Interviewer: A tyrosine on a loop of the target stands out at this site. The target is an RNA 2',3'-cyclic phosphodiesterase from Bacteroidota, paired with a 91-residue minibinder.

Target sequence: MKRLFVAIEIIPQPALIEKINIIRKSSTVLDKINWIDIENMHLTLKFLGESHEDLIGNIEEIIKKIAQSTPAFQLQLNRIGAFGSRYQPRILWMGSYNQVTEIQTLHKKLEKNLYPLGFKPTYGNFVPHLTLARIHKIDNKKHFWKSIEQHQNTFDFQININEIILFESVINKGYKPIYKKIKVFPLKVNKA

Starting binder: MDERLRELARRFLELYRAGDLKAAYRAGVRLYRYAAKHHPDDEEAWDLVYRAILKASGNEDVADYLIQILAPDSALAGFEDFNLEDFDDLD

The two are predicted to dock like this:
Amino acid sequence: MKRLFVAIEIIPQPALIEKINIIRKSSTVLDKINWIDIENMHLTLKFLGESHEDLIGNIEEIIKKIAQSTPAFQLQLNRIGAFGSRYQPRILWMGSYNQVTEIQTLHKKLEKNLYPLGFKPTYGNFVPHLTLARIHKIDNKKHFWKSIEQHQNTFDFQININEIILFESVINKGYKPIYKKIKVFPLKVNKA
Amino acid sequence: MDERLRELARRFLELYRAGDLKAAYRAGVRLYRYAAKHHPDDEEAWDLVYRAILKASGNEDVADYLIQILAPDSALAGFEDFNLEDFDDLD
């Protein structure tokens, strides 16, 4: 059994790294926040969960076909937000005000085509996002939400997306998980 | 001790483990809304909610996704299009 997910790897430009560092400086020493390491940054398209290794070949063929029919595109990051209750924010993220049609389509194709292998679709709205941090405790919730407002509309990044990736999440007890690339799937090359 | 909160958390976990993902989603939204309405500043209540999601998902990445879809108040801070009509029968 391997814990699998399909994602877009995000390799941040220097300007994006700078912006993330500015956002990190808005937190206080009393906050308990686990910031995502730069090398682990990604946008998840679909979680597969604990999967039999015997399925990996079939999963790869499905992802390959989807990738080959999807033109390379740009991801816009111009929005900051948090998931969780307003009383207990849990996930700090960057995303887009614009619906990223290509990412929504990739997610829907993965849901549809992986379902016959036993990977049931999830319910609710899929919100494409780059996770910046997992929040365990915010000391001053008013300050936290004010910081989100102050950073809103202060950035606009374009990131070229040329591939999707099948990852394994390896348990690392007491430490952050290790993400192993099982296979990289190039998207369709746009005609220049 | 709020027994209704514990019951909502247990029901979410049971439905999710049973693979009834539509019912689990509805139960999870009820769990979040109940906690927000009745226990907004109660850290133990929110920890119970988080533990139920983590137990259901089995890993932090899936738990992050479940939080995104179950917690409409804060999940919509950056996205204004959330449709709440599917939950008119809550409460």

Designer: All the structures and binding effects here are computed, and none is measured. That tyrosine, the target's Tyr123, meets the binder's second helix, while the fourth helix lies across the target's Phe47, Phe83 and Arg134. Each variant mutates the template, meaning the best binder so far, and is compared with it.

Interviewer: The binder's Asn59, in a loop, rests against the target's Arg3. How would N59Y change the interaction?

Designer: It is predicted to weaken it. Tyrosine keeps Arg3 and reaches the target's Ile171, but the binder's Trp46 loses the target's Tyr87, which may outweigh the gain.

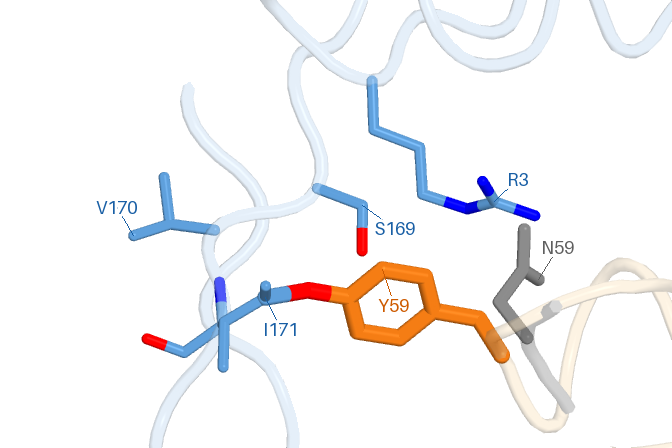
N59Y near Arg3 and Ile171, with the old side chain gray, the new one orange and target residues blue. Each close-up shows one of several predicted models, with close polar atoms joined by dashes; the text goes by what most predictions agree on, which may be fewer bonds.

Interviewer: Gln68, on the binder's fourth helix, touches the target's Phe83 and Val127 and hydrogen-bonds to its Asn125 backbone. How does N59K+Q68G stack up against the template?

Designer: Far behind in predicted binding, with no reliable placement on the target. Glycine removes the side chain and tends to loosen helices, a plausible cause, though neither mutation is tested alone.

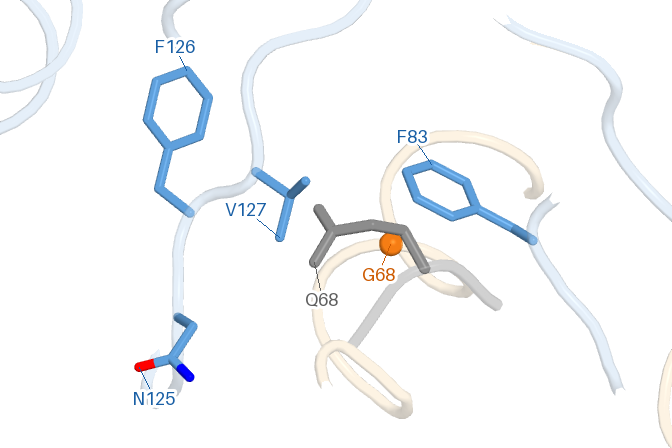
Q68G near the target's Phe83, Asn125 and Val127.

Interviewer: The binder's Tyr25, on the second helix, meets the target's Tyr123 and Gly124, while the binder's loop residue Phe82 has no steady partner. Does Y25E+F82L reduce the hold?

Designer: Yes, the modelled hold drops sharply. The binder shifts, and Leu82 reaches the target's Arg86 and Trp145, but Glu25 only grazes Tyr123 and the binder's Leu21 leaves it. Losing the ring at 25 may be responsible.

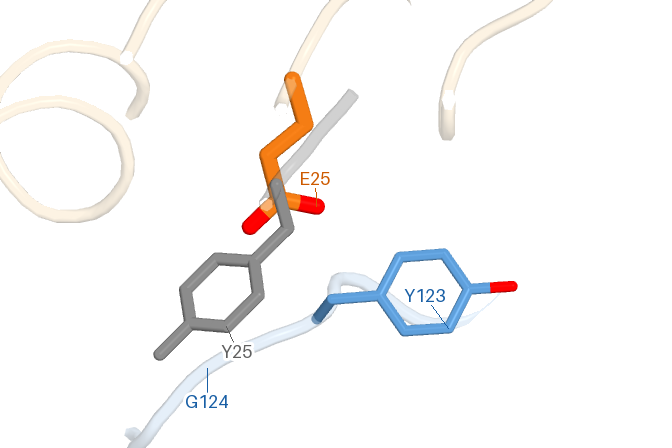
Y25E near the target's Tyr123 and Gly124.

Interviewer: Glu43, on the binder's third helix, just brushes the target's Lys137. Does E43Q weaken or strengthen binding?

Designer: It strengthens predicted binding, so E43Q enters the template. The neutral amide hydrogen-bonds to the target's Gln88, and the binder's Trp46 backbone bonds to the target's Arg90. These bonds may outweigh the contacts lost around Tyr123.

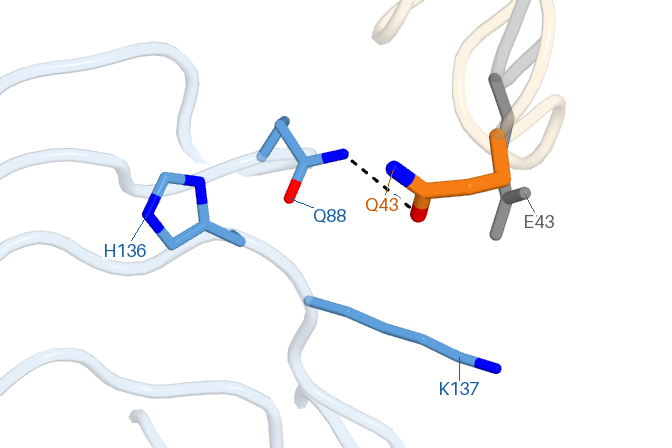
E43Q near the target's Gln88, His136 and Lys137.

Interviewer: The binder's Tyr25 still lies against the target's Tyr123. After Y25F, does the binder attach better?

Designer: No, it is expected to attach about as before, and the template stays. Phe25 has no steady contact, and the binder's Gln43 loses its hydrogen bond. Apparently neither that bond nor the tyrosine hydroxyl is essential.

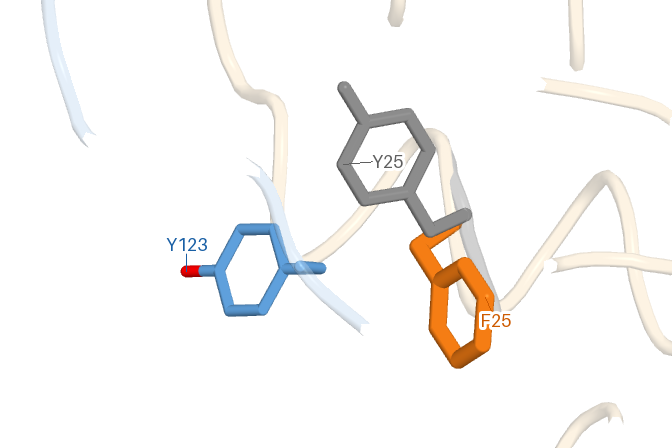
Y25F beside the target's Tyr123.

Interviewer: On the fourth helix, the binder's Gln68 touches the target's Phe83, and neighboring Ile69 skims the target's Tyr123. What would Q68D+I69M do to the interaction?

Designer: It would weaken it greatly, by prediction, leaving no dependable bound arrangement. Aspartate is shorter than glutamine and charged, so it probably suits Phe83 poorly, though methionine may share the blame.

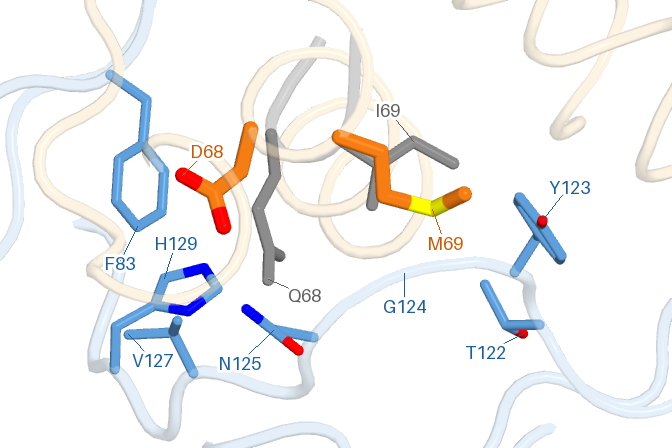
Q68D+I69M near the target's Phe83, Tyr123 and Val127.

Interviewer: The binder's Gln43 bonds to the target's Gln88, and the binder's loop residue Ser74 grazes the target's Phe83 and Gly84. How does Q43M+S74P compare with the template?

Designer: Its computed binding is far behind. Met43 touches Gln88 without bonding, and Pro74 meets the target's Phe83 and Val127. The binder shifts, and its Trp46 loses the target's Tyr87 and Arg90. A stiffer loop or the missing amide could be the cause.

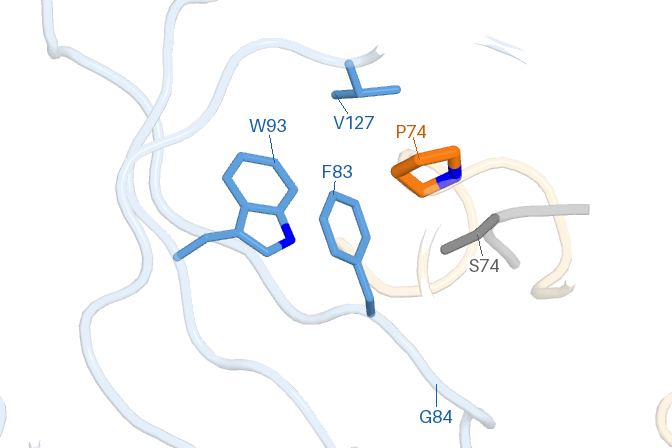
S74P near the target's Phe83, Gly84 and Val127.

Interviewer: Ile67, on the binder's fourth helix, sits against the target's Phe83 and Arg90. Does I67L loosen the hold?

Designer: Yes, the predicted hold is much reduced. Leucine keeps both partners and adds the target's Ile91, but the binder moves and its Trp46 again loses Tyr87 and Arg90. Isoleucine's branching seems to matter for how the helix sits.

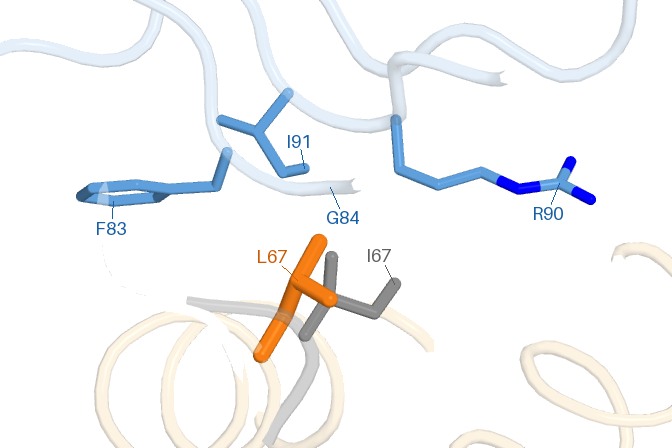
I67L near the target's Phe83, Arg90 and Ile91.

Interviewer: Back at the binder's Tyr25, against the target's Tyr123, does Y25K strengthen or weaken binding?

Designer: It weakens modelled binding greatly. Lysine still reaches Tyr123, but the binder's Asp61 and Asp64 lose close contact with the target's Tyr179 and Arg134, respectively. A flexible, charged chain may support the binder's seating less well than a ring.

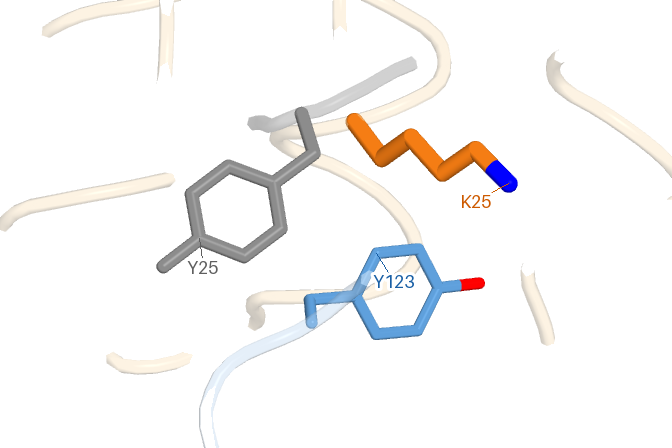
Y25K beside the target's Tyr123.

Interviewer: The binder's Ile69 has only that glancing contact with the target's Tyr123. With I69M alone, does the binder attach better?

Designer: No, it is predicted to attach less well. Methionine settles against the target's Tyr123 and Gly124, and backbone-directed hydrogen bonds appear elsewhere. However, the binder's Trp46 loses the target's Tyr87 and Arg90, possibly a poor trade.

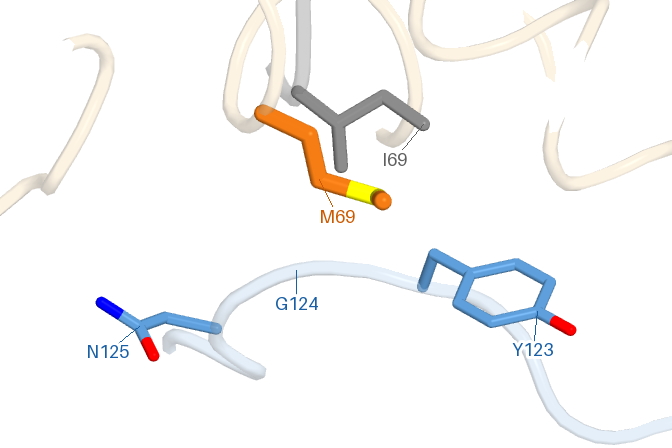
I69M near the target's Tyr123, Gly124 and Asn125.

Interviewer: How would I69K, replacing that same lightly engaged isoleucine, change the interaction?

Designer: It is expected to weaken it severely. Lysine hydrogen-bonds to the backbone of the target's Gly124 and Asn125, but the binder shifts and loses the same Trp46 contacts. Partly burying a charge may cost more than those bonds repay.

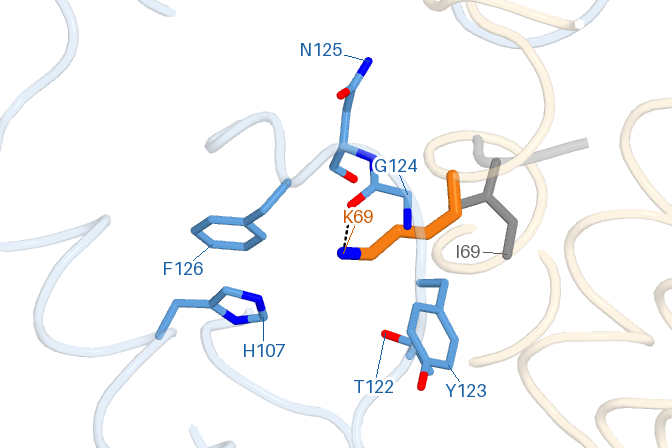
I69K near the target's Gly124, Asn125 and Phe126.

Interviewer: Lys22, on the binder's second helix, leans on the target's Tyr123. Where does K22R stand against the template?

Designer: Roughly level in predicted binding, so it isn't kept. Arginine finds no lasting partner, which suggests this contact contributes little.

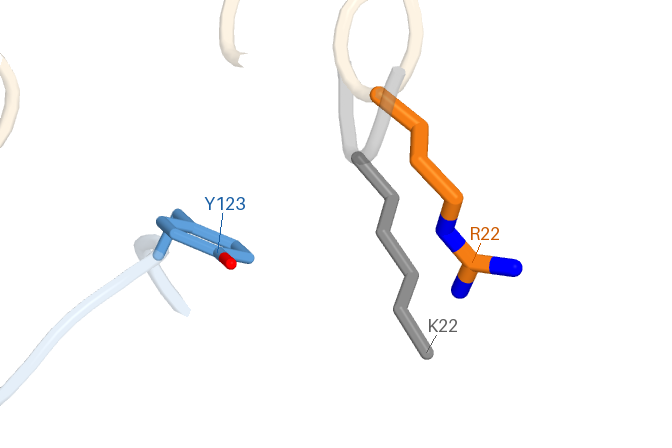
K22R beside the target's Tyr123.

Interviewer: On the binder's fourth helix, Val62 touches the target's Phe47, while Ile69 still skims the target's Tyr123. Does V62E+I69F reduce the hold?

Designer: No, the computed hold becomes firmer, and both mutations join E43Q in the template. Glu62 keeps Phe47, while Phe69 spreads over the target's Thr122, Gly124, Asn125 and Phe126. The binder shifts, and its Leu21 regains the target's Lys120 and Tyr123. A broad, uncharged ring plausibly fits this loop better than methionine or lysine, but the gain belongs to the pair.

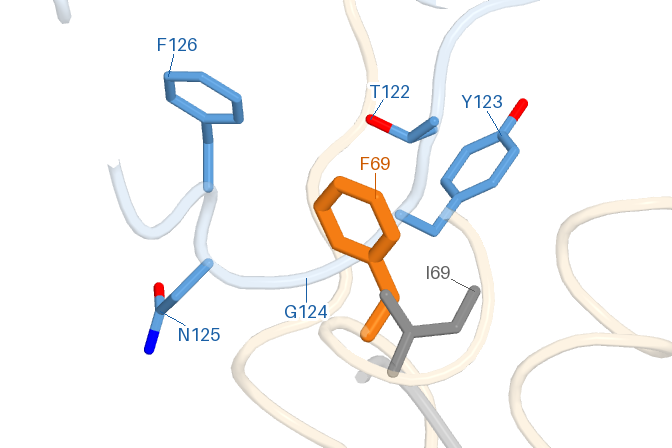
I69F near the target's loop from Thr122 to Phe126.

Interviewer: The binder's Tyr25 now contacts the target's Thr122 and Tyr123. Does Y25H weaken or strengthen binding?

Designer: It weakens predicted binding. Histidine stays against Tyr123 and bonds to its backbone, but the binder's Tyr65 loses Thr122. Since phenylalanine is tolerated in the earlier template, position 25 seems to prefer a larger, less polar ring.

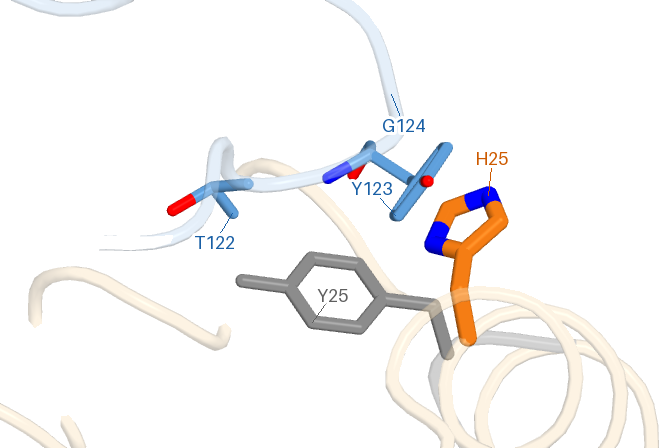
Y25H near the target's Thr122, Tyr123 and Gly124.

Interviewer: The binder's Gln43 now lightly brushes the target's Gln88, His136 and Lys137, and the binder's Glu62 lies on the target's Phe47. Does reverting both, Q43E+E62V, improve attachment?

Designer: No, modelled attachment is far poorer. Val62 keeps Phe47. Glu43 forms a salt bridge with the target's Lys141 while the binder's Asp41 loses its own, so the acids may compete. Phe69 is still present, so it apparently cannot sustain the improvement alone.

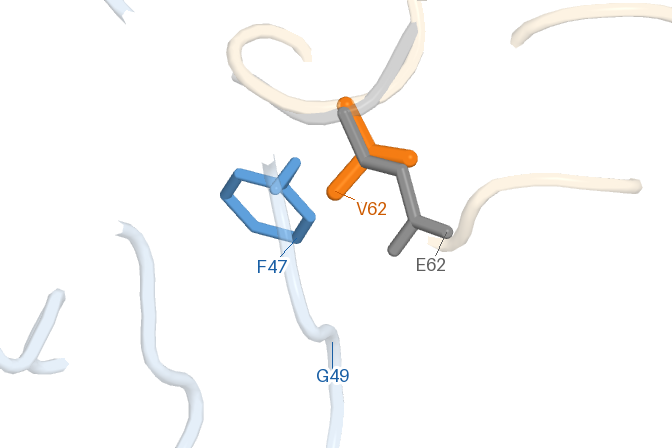
E62V near the target's Phe47 and Gly49.

Interviewer: Ala75, in a binder loop, rests on the target's Trp145. How would A75N affect the interaction?

Designer: The prediction is that it would weaken it. Asparagine only grazes the target's Arg79, Ala82 and Trp145, and the backbone bond between the binder's Ala71 and the target's Gly84 disappears. A small nonpolar group probably lets this loop lie closer.

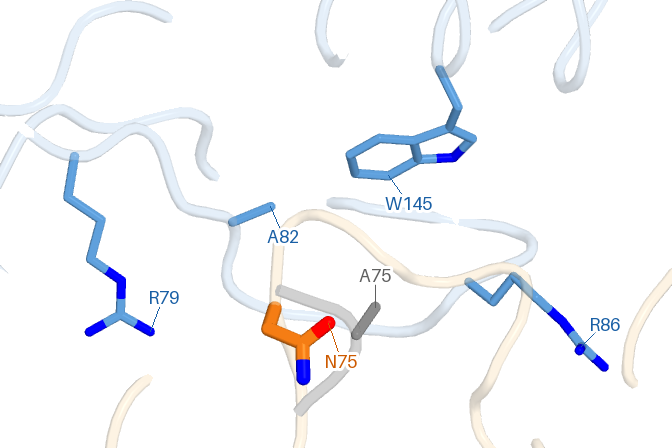
A75N near the target's Arg79, Ala82 and Trp145.

Interviewer: The binder's Asn59 still meets the target's Arg3, and Tyr65, on the fourth helix, contacts the target's Thr44, Lys46, Phe47 and Thr122. How does N59Y+Y65F stack up?

Designer: Behind the template in computed binding. Tyr59 again adds the target's Ile171, Phe65 trades Lys46 and Thr122 for the target's Phe126, and the binder's Ala71 loses its backbone bond. N59Y is unfavorable alone in the starting binder, so the value of Tyr65's hydroxyl remains unclear.

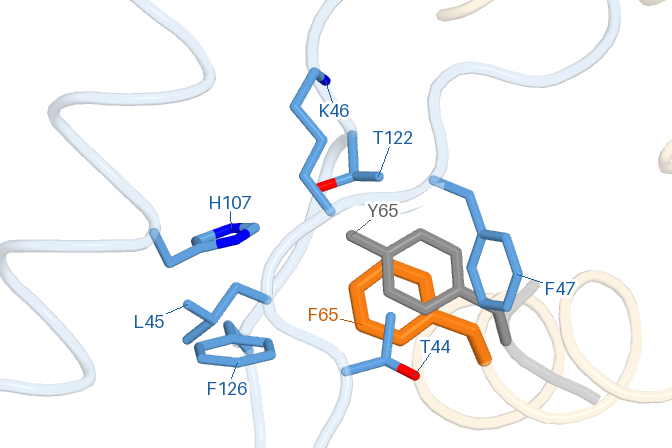
Y65F near the target's Thr44, Lys46, Phe47, Thr122 and Phe126.

Interviewer: The binder's loop residue Ala77 has no regular contact with the target. Does A77E reduce the hold?

Designer: No, the expected hold is about the same, and the template stays. Glutamate finds no stable partner either, probably remaining in solvent.

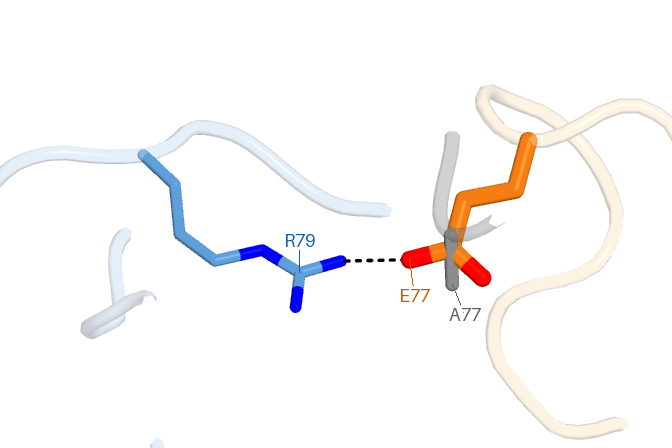
A77E with the target's Arg79.

Interviewer: Which design comes out best overall?

Designer: The one carrying E43Q+V62E+I69F. It is predicted to bind far better than the start, with a confidently modelled interface.

Final binder: MDERLRELARRFLELYRAGDLKAAYRAGVRLYRYAAKHHPDDQEAWDLVYRAILKASGNEDEADYLIQFLAPDSALAGFEDFNLEDFDDLD

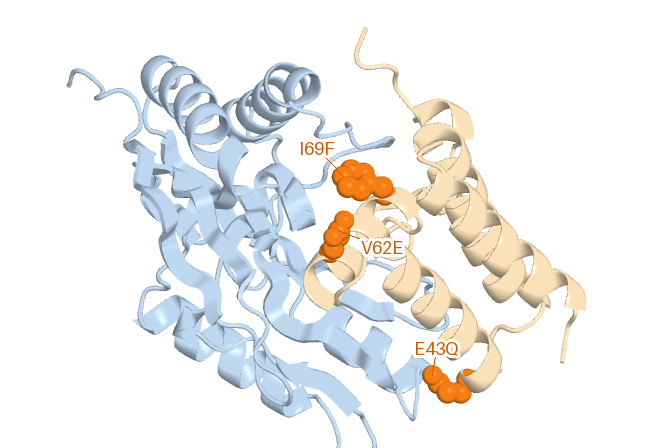
The final complex, with the target pale blue, the binder pale orange and the side chains of E43Q+V62E+I69F as orange spheres.

Interviewer: What does this target want from a binder?

Designer: The predictions favor a fourth helix that carries the interface, with Ile67 and Gln68 against the target's Phe83, Tyr65 against its Phe47, and Phe69 along its Thr122 to Phe126 loop, accompanied by the binder's Glu62 and a neutral Gln43. The binder's Asp61 and Asp64 form salt bridges with the target's Arg134, though no variant tests them. On the binder's flanks, the predictions favor tyrosine or phenylalanine at 25 and a small alanine at 75.

They disfavor charge at 25, lysine or methionine at 69, leucine at 67 and tyrosine at 59, as well as the paired mutations that replace Gln68 or put proline at 74. Extra local contacts often come with weaker predicted binding when others slip, especially at the binder's Trp46 or Ala71, so each side chain needs to fit without unseating the rest.